Mutating a nanobody against a Capnocytophaga DUF4286 protein

The target is a DUF4286 domain-containing protein from Capnocytophaga: MYVYNLTAVVEQSVLADWQEWFAAVYEPTLAAQEGLKVRVYKVLGAEEAQFAIHHEMSSTSDLQEFVKGQLQALVNQASKRFGEKVLFFGTTLHLNKEF

The starting nanobody, numbered sequentially along its chain, is: QVQLQESGGGLVQPGGSLRLSCAASGRTFSFYAMGWFRQAPGKGREFVASIAGGFGETDYTDSVKGRFTISRDNAKNTMYLQMNNLKPEDTATYYCARGRNFLGGTEEEWYHHWGQGTQVTVSS

This is the structural model for those sequences.
């Protein structure tokens, strides 16, 4: 089980516009992708609105293809629209242990 | 309004080495991918190397793999290109560039901010 975590740090001044874009563009685009499960977490206790977006796939090669393709296109679109008011950071995770 | 400034170019003999630096302004340097492109006279600008934001994943064009190393120092807001075993075909103006986000790429349109360029000349 592999997860690409995309963290988005959203300046308060664009938060409403971000949420609107996310619901209108990000969600529908990825909901159509087979083999992909997406979970959106709001980070508690952060001063800025901060979201951890988990993109889960069973294959590391499928996940890499997704990140370099569809995800990068969405992140680039957001970057053009929101500029530096939304900052992104990402990392790849592999399920190591479960109790 | 990010500003990028290259330095470290020069004239070098084949087989020699140079280290290029790119100083960036601003407080968010570590969130952005950085890249090096080069342009020889009369040719288009071509991708050389990139380093992602965050964990710093790197990529290189095939002709420089094993000879060039890209790195970054986020505390100094600076990216570097170590160029070893230089060849005449490496002669070009080298540009540093900053991406629109942490993801790097090989295409010019993925980079929004550009430096002025620094000349590297490899000649016997």
């Amino acid at each position: 089980m592999y997860v690409y975590n995309l963290t988005a740090v959203v300046e308060q001044s664009v938060l409403a516009d971000w949420q609107e874009w996310f619901a209108a563009v990000y969600e529908p685009t990825l909901a159509a992708q087979e083999g992909l499960k997406v979970r959106v977490y709001k980070v508690l206790g952060a001063e800025e609105a901060q979201f951890a977006i988990h993109h889960e796939m069973s294959s590391t090669s499928d996940l890499q293809e997704f990140v370099k393709g569809q995800l990068q296109a969405l992140v680039n679109q957001a970057s053009k629209r929101f500029g530096e008011k939304v900052l992104f950071f990402g990392t790849t995770l592999h399920l190591n242990k479960e109790f | 309004q990010v500003q990028l400034q290259e330095s470290g170019g020069g004239l070098v003999q084949p087989g020699g080495s140079l280290r290029l630096s790119c100083a960036a302004s601003g407080r968010t340097f570590s969130f952005y991918a950085m890249g090096w492109f080069r342009q020889a006279p009369g040719k288009g600008r071509e991708f050389v190397a990139s380093i992602a934001g965050g964990f710093g994943e790197t990529d290189y064009t095939d002709s420089v793999k094993g000879r060039f190393t890209i790195s970054r120092d986020n505390a100094k807001n600076t990216m570097y290109l170590q160029m070893n075993n230089l060849k005449p075909e490496d002669t070009a103006t080298y540009y540093c560039a900053r991406g629109r986000n942490f993801l790097g790429g090989t295409e010019e349109e993925w980079y929004h901010h550009w430096g002025q360029g620094t000349q590297v000349t490899v000649s016997s």

All structures and binding changes here come from computation, not experiment.

The first step pairs Phe55Trp in the binder's CDR2 with Phe102Leu in CDR3, and the result is level with the start by the score. Neither design can be placed reliably on the target, so there are no contacts to interpret. The starting sequence remains the current lead.

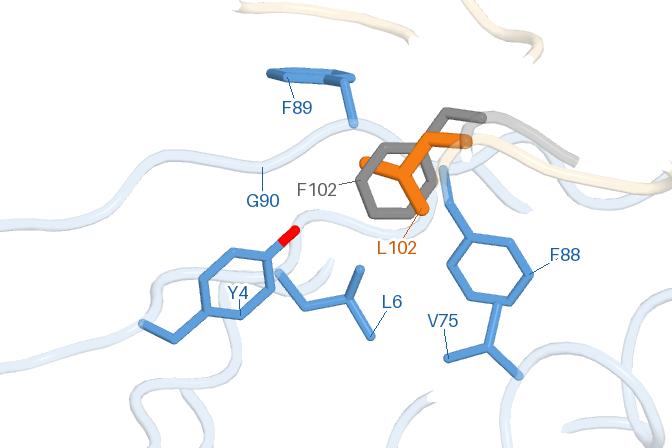
Phe102Leu near target Tyr4, Leu6, Val75 and Phe88 to Gly90, with the old side chain gray, the new one orange and target residues blue. The close-ups each come from a single predicted structure, whose polar contacts are dashed; the discussion ignores those that don't recur across predictions.

With Leu103Phe in CDR3, the nanobody is expected to be a much stronger binder. A well-defined complex now emerges, with Phe103 resting against the target's helical residues Val67, Gln72 and Val75. The broad, flat ring probably covers this largely nonpolar patch better than leucine can. This design becomes the current lead.

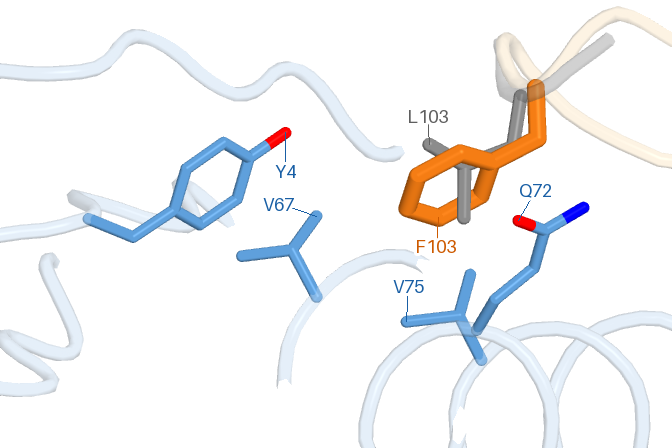
Leu103Phe with target Tyr4, Val67, Gln72 and Val75.

Phe31Asn, in CDR1, is predicted to bind worse and is dropped. Phe31 lies against Leu87 on a target strand, whereas asparagine only grazes Leu87 and Phe88. The binder's Tyr32 gains contact with target Glu84, but this apparently cannot make up for placing a small polar amide beside hydrophobic side chains.

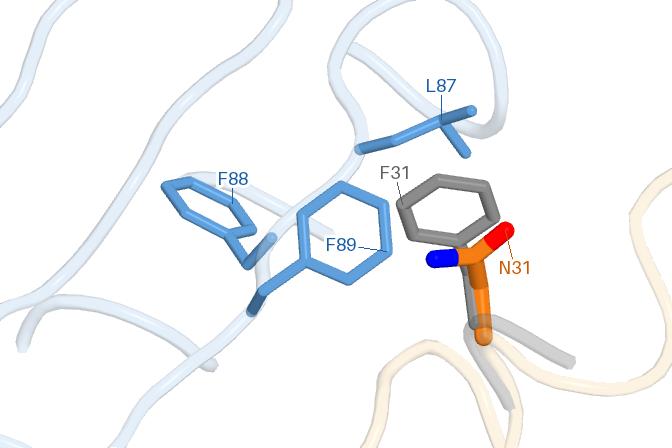
Phe31Asn with target Leu87, Phe88 and Phe89.

Phe102Val leaves predicted binding about the same, and the current lead stays. Phe102 spreads across the target's strand residues Leu6, Phe88, Phe89 and Gly90, while valine reaches only Phe88. The binder's Phe103 meanwhile picks up target Tyr4 and Leu71, which may offset the loss.

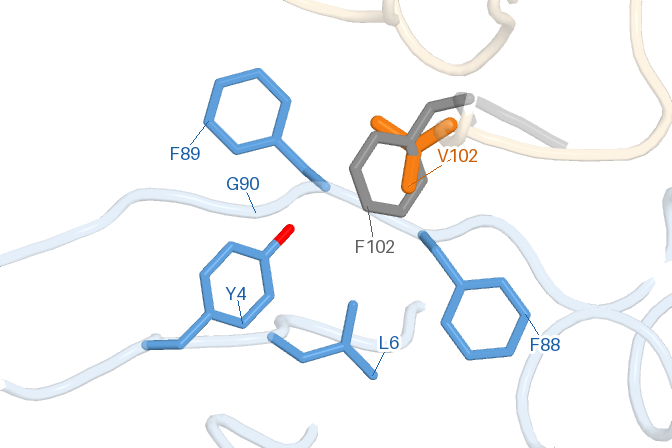
Phe102Val with target Tyr4, Leu6 and Phe88 to Gly90.

Arg100Glu and Phe103Ser, both in CDR3, give a design far inferior by the score, which is discarded. In the current lead, Arg100 leans on target Lys80 and hydrogen-bonds through the backbone to Ser79, while Phe103 covers the valine patch. The variant has no dependable binding geometry. Losing the ring is a plausible cause, but the charge reversal may also contribute.

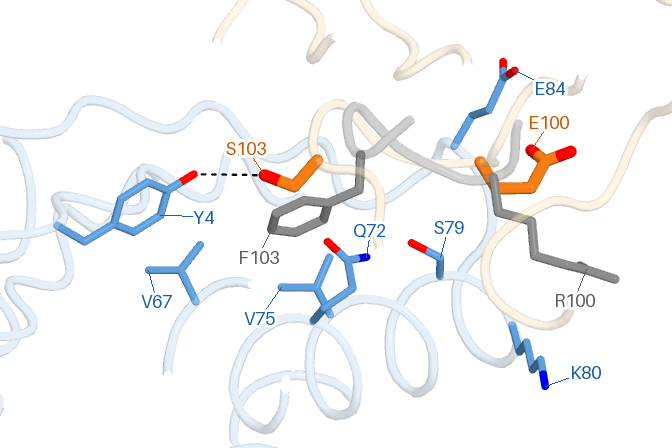
Arg100Glu and Phe103Ser with target Tyr4, Val67, Gln72, Val75, Ser79, Lys80 and Glu84.

Phe103His alone is expected to make a much weaker binder and is not kept. The phenylalanine's contacts with target Val67, Gln72 and Val75 again give way to an uncertain placement. Histidine is aromatic but smaller and more polar, so a ring as such does not seem to be enough.

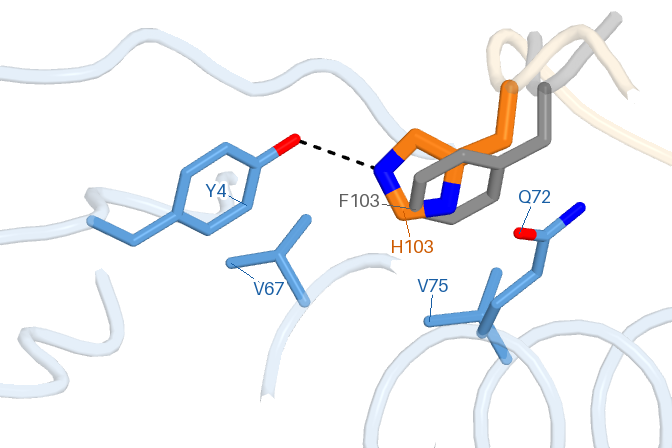
Phe103His with target Tyr4, Val67, Gln72 and Val75.

The next step combines Arg100Leu and His112Asp in CDR3, and the design is predicted to bind better. Leu100 retains the Lys80 contact and the backbone bond to Ser79, and also meets target Asn76. The binder's Gly104 gains a backbone hydrogen bond to target Gln72. Removing a positive charge beside Lys80 could help, but the mutations are not separated, even though position 112 has no lasting contact before or after. Both enter the current lead.

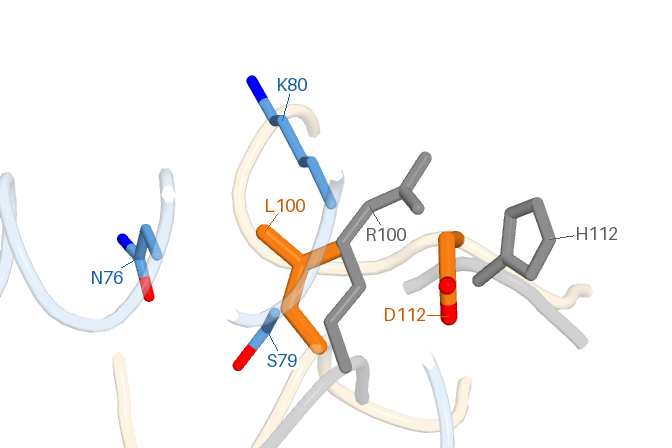
Arg100Leu and His112Asp with target Asn76, Ser79 and Lys80.

By the score, Leu100Glu is far inferior, so leucine stays. Glutamate touches target Ser79 and forms a salt bridge with Lys80, and the binder's Glu57 forms another with target Lys68. However, the Asn76 contact and the backbone bond to Ser79 disappear, and the binder's Phe55 leaves target Phe89. Surface salt bridges often fail to repay the cost of stripping water from their charges, which may be the case here.

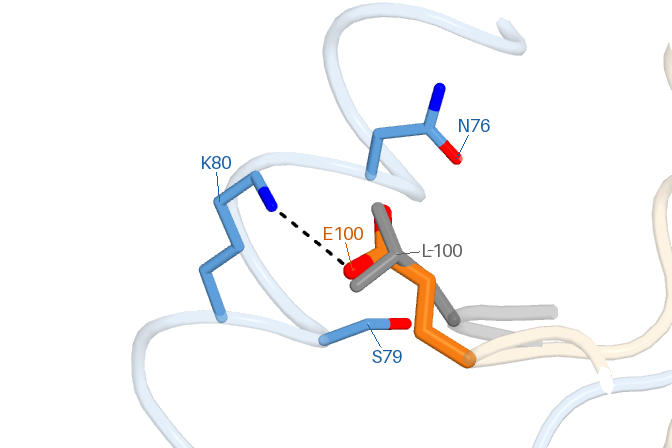
Leu100Glu with target Asn76, Ser79 and Lys80.

Arg98Thr, at the base of CDR3, is predicted to bind far worse and is set aside. Arg98 forms a salt bridge with Glu84 in a target loop, while the short, neutral threonine makes no stable contact. The binder's Arg27 takes over Glu84 and its Glu57 pairs with Lys68, yet Phe31 and Tyr32 lose target Leu87, and Leu100 loses its bond to Ser79. Arg98 therefore seems to help position the surrounding interface.

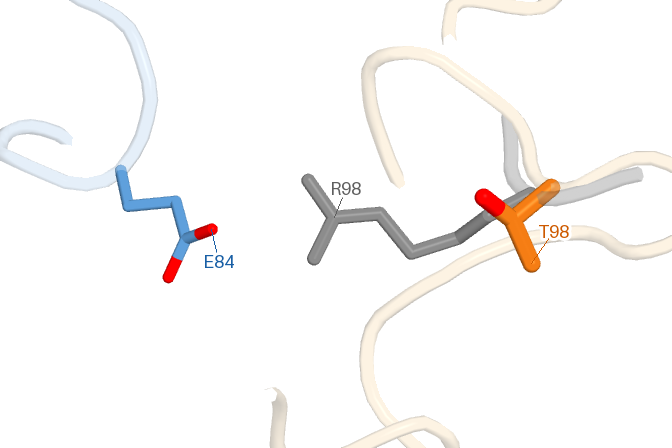
Arg98Thr with target Glu84.

Together, Tyr32Ser in CDR1 and Phe102Tyr yield what is expected to be a much weaker binder, and neither is retained. Tyr102 preserves the phenylalanine's strand contacts and adds a hydrogen bond to target Tyr4. Ser32, however, gives up the tyrosine's hold on Leu87, and the Leu100 bond to Ser79 is lost. The shortened side chain at 32 is the likelier cause, though a cost from the new hydroxyl at 102 cannot be excluded.

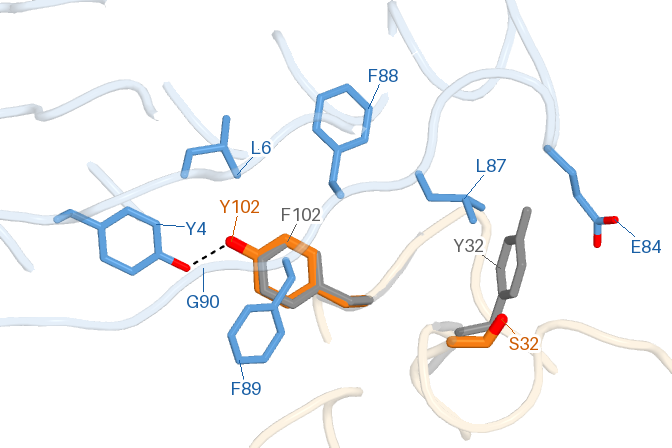
Tyr32Ser and Phe102Tyr with target Tyr4, Leu6, Glu84 and Leu87 to Gly90.

Gly105Gln in CDR3 is superior by the score and joins the current lead. Where glycine has no persistent contact, glutamine lies along target Gln72 and hydrogen-bonds to both it and Asn76. Amides can donate and accept hydrogen bonds, which suits this polar stretch of helix. That benefit appears to outweigh the loss of Leu100's links to Asn76 and Ser79 and of Gly104's bond to Gln72.

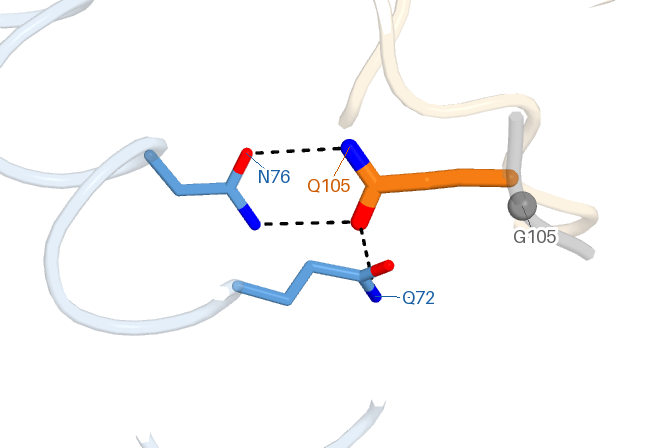
Gly105Gln with target Gln72 and Asn76.

Tried again in this background, Phe103His is predicted to bind much worse and is rejected. This time the complex holds together, with histidine touching target Gln72 and Val75 but missing Val67. The result supports the inference that this site needs a large nonpolar ring.

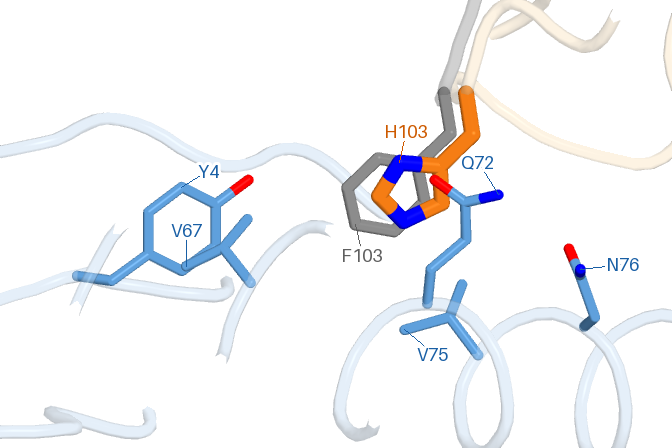
Phe103His with target Tyr4, Val67, Gln72, Val75 and Asn76.

Thr28Phe in CDR1 and Trp110Tyr in CDR3 are together expected to give a stronger binder, and both are carried forward. Threonine only brushes target Glu84 and Leu87, whereas phenylalanine settles against both. Tyr110 keeps the tryptophan's contact with Asn76 but not with Lys80, and the binder's Gln105 loses its hydrogen bond to Gln72. Fuller coverage of Leu87 is a reasonable explanation, although neither mutation is tested alone.

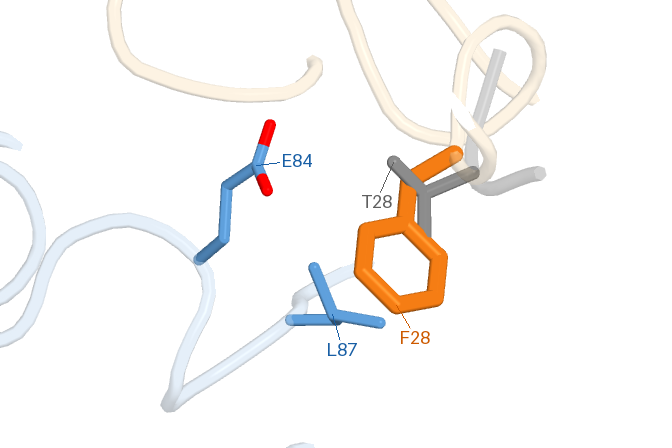
Thr28Phe with target Glu84 and Leu87.

The pairing of Phe31Met with Tyr110Gly is neither superior nor inferior by the score, leaving the current lead in place. Methionine trades close contact with target Leu87 for light touches on Leu87, Phe88 and Phe89, and glycine abandons Asn76. The contacts do not explain why these losses are tolerated. Unlike asparagine at 31, methionine does at least remain nonpolar.

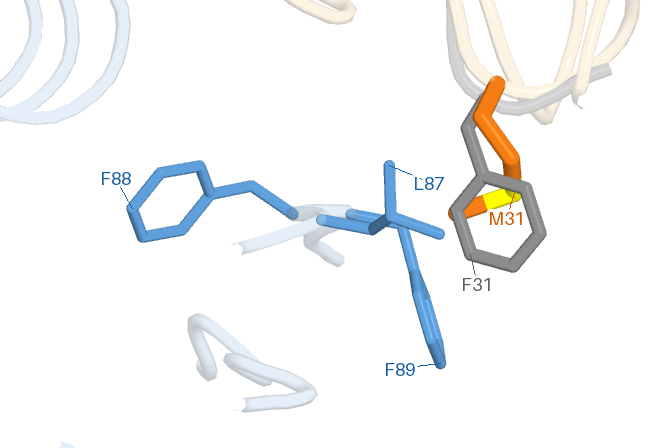
Phe31Met with target Leu87, Phe88 and Phe89.

Phe28Met with Asn101Ser in CDR3 is far inferior by the score and goes no further. Met28 keeps target Leu87 but loses Glu84. Asn101 sits against target Val75 and Ser79 and hydrogen-bonds to Asn76 and Ser79, while the shorter serine only skims these residues. Gln105 regains its bond to Gln72, but the lost bonds at 101 probably matter more, and the change at 28 may add to the cost.

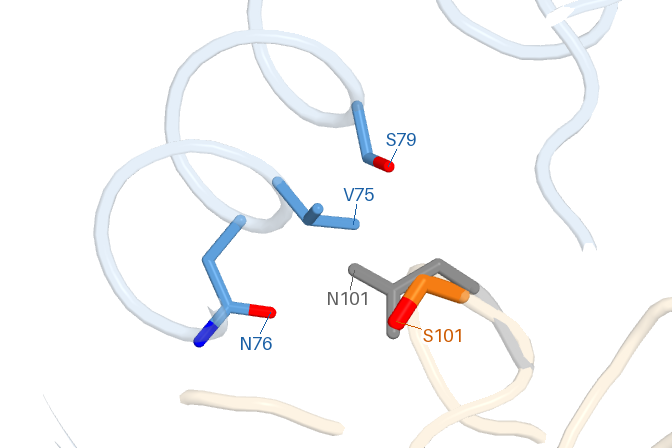
Asn101Ser with target Val75, Asn76 and Ser79.

Tyr32Asn combined with Gln105Ser is predicted to bind far worse, and the current lead is unchanged. Tyr32 rests on target Glu84 and Leu87, and Gln105 touches Gln72 and bonds to Asn76. Neither shorter replacement maintains a contact, and the binder's Phe28 also slips off Glu84. Two regions of the interface thin out at once, so the loss cannot be assigned to one mutation.

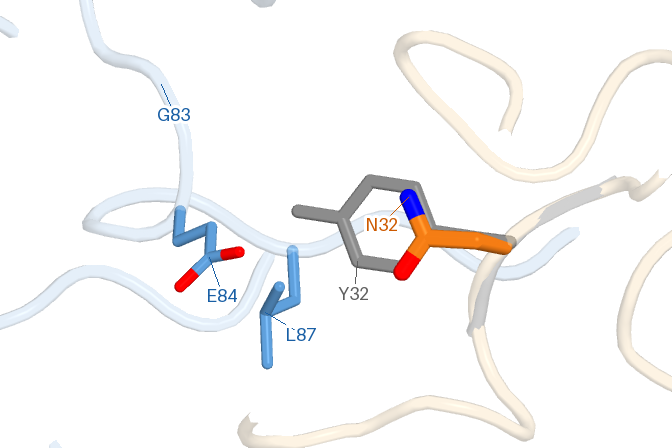
Tyr32Asn with target Gly83, Glu84 and Leu87.

The best design overall carries Thr28Phe, Arg100Leu, Leu103Phe, Gly105Gln, Trp110Tyr and His112Asp. It is expected to be a far stronger binder than the start, and its interface is modelled with confidence. Its sequence is: QVQLQESGGGLVQPGGSLRLSCAASGRFFSFYAMGWFRQAPGKGREFVASIAGGFGETDYTDSVKGRFTISRDNAKNTMYLQMNNLKPEDTATYYCARGLNFFGQTEEEYYDHWGQGTQVTVSS

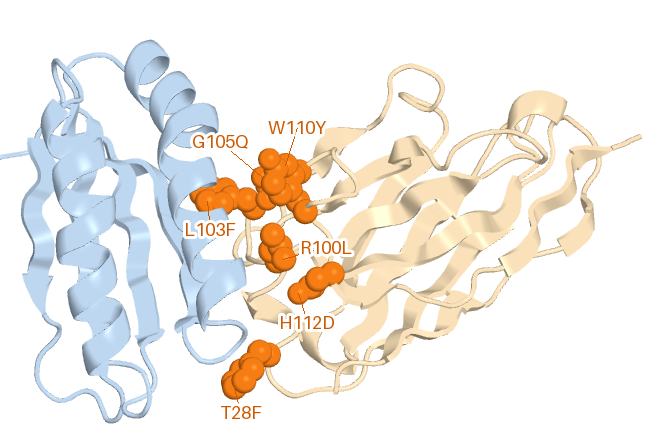
The final complex, with the target pale blue, the binder pale orange and side chains that differ from the start as orange spheres.

Against this target, the predictions favor above all a phenylalanine at binder position 103, covering target Val67, Gln72 and Val75, and an arginine at 98, paired with Glu84. Along the target's helix they favor leucine at 100 beside Lys80, and amides at 101 and 105 that can hydrogen-bond to Asn76, with Asn101 also bonding to Ser79. Around target Leu87 they favor bulky, mostly nonpolar side chains, here the binder's Phe28, Phe31 and Tyr32, although the evidence for 28, 32 and 101 comes only from paired mutations. The binder's Phe102 and Phe55 meet the target's strands, but valine is tolerated at 102, and position 110 also appears permissive.

The predictions disfavor polar replacements at 103, small polar residues at 31 or 32, threonine in place of Arg98, and glutamate at 100. A new salt bridge or hydrogen bond is not in itself a sign of better predicted binding, and has to be weighed against the contacts lost with it.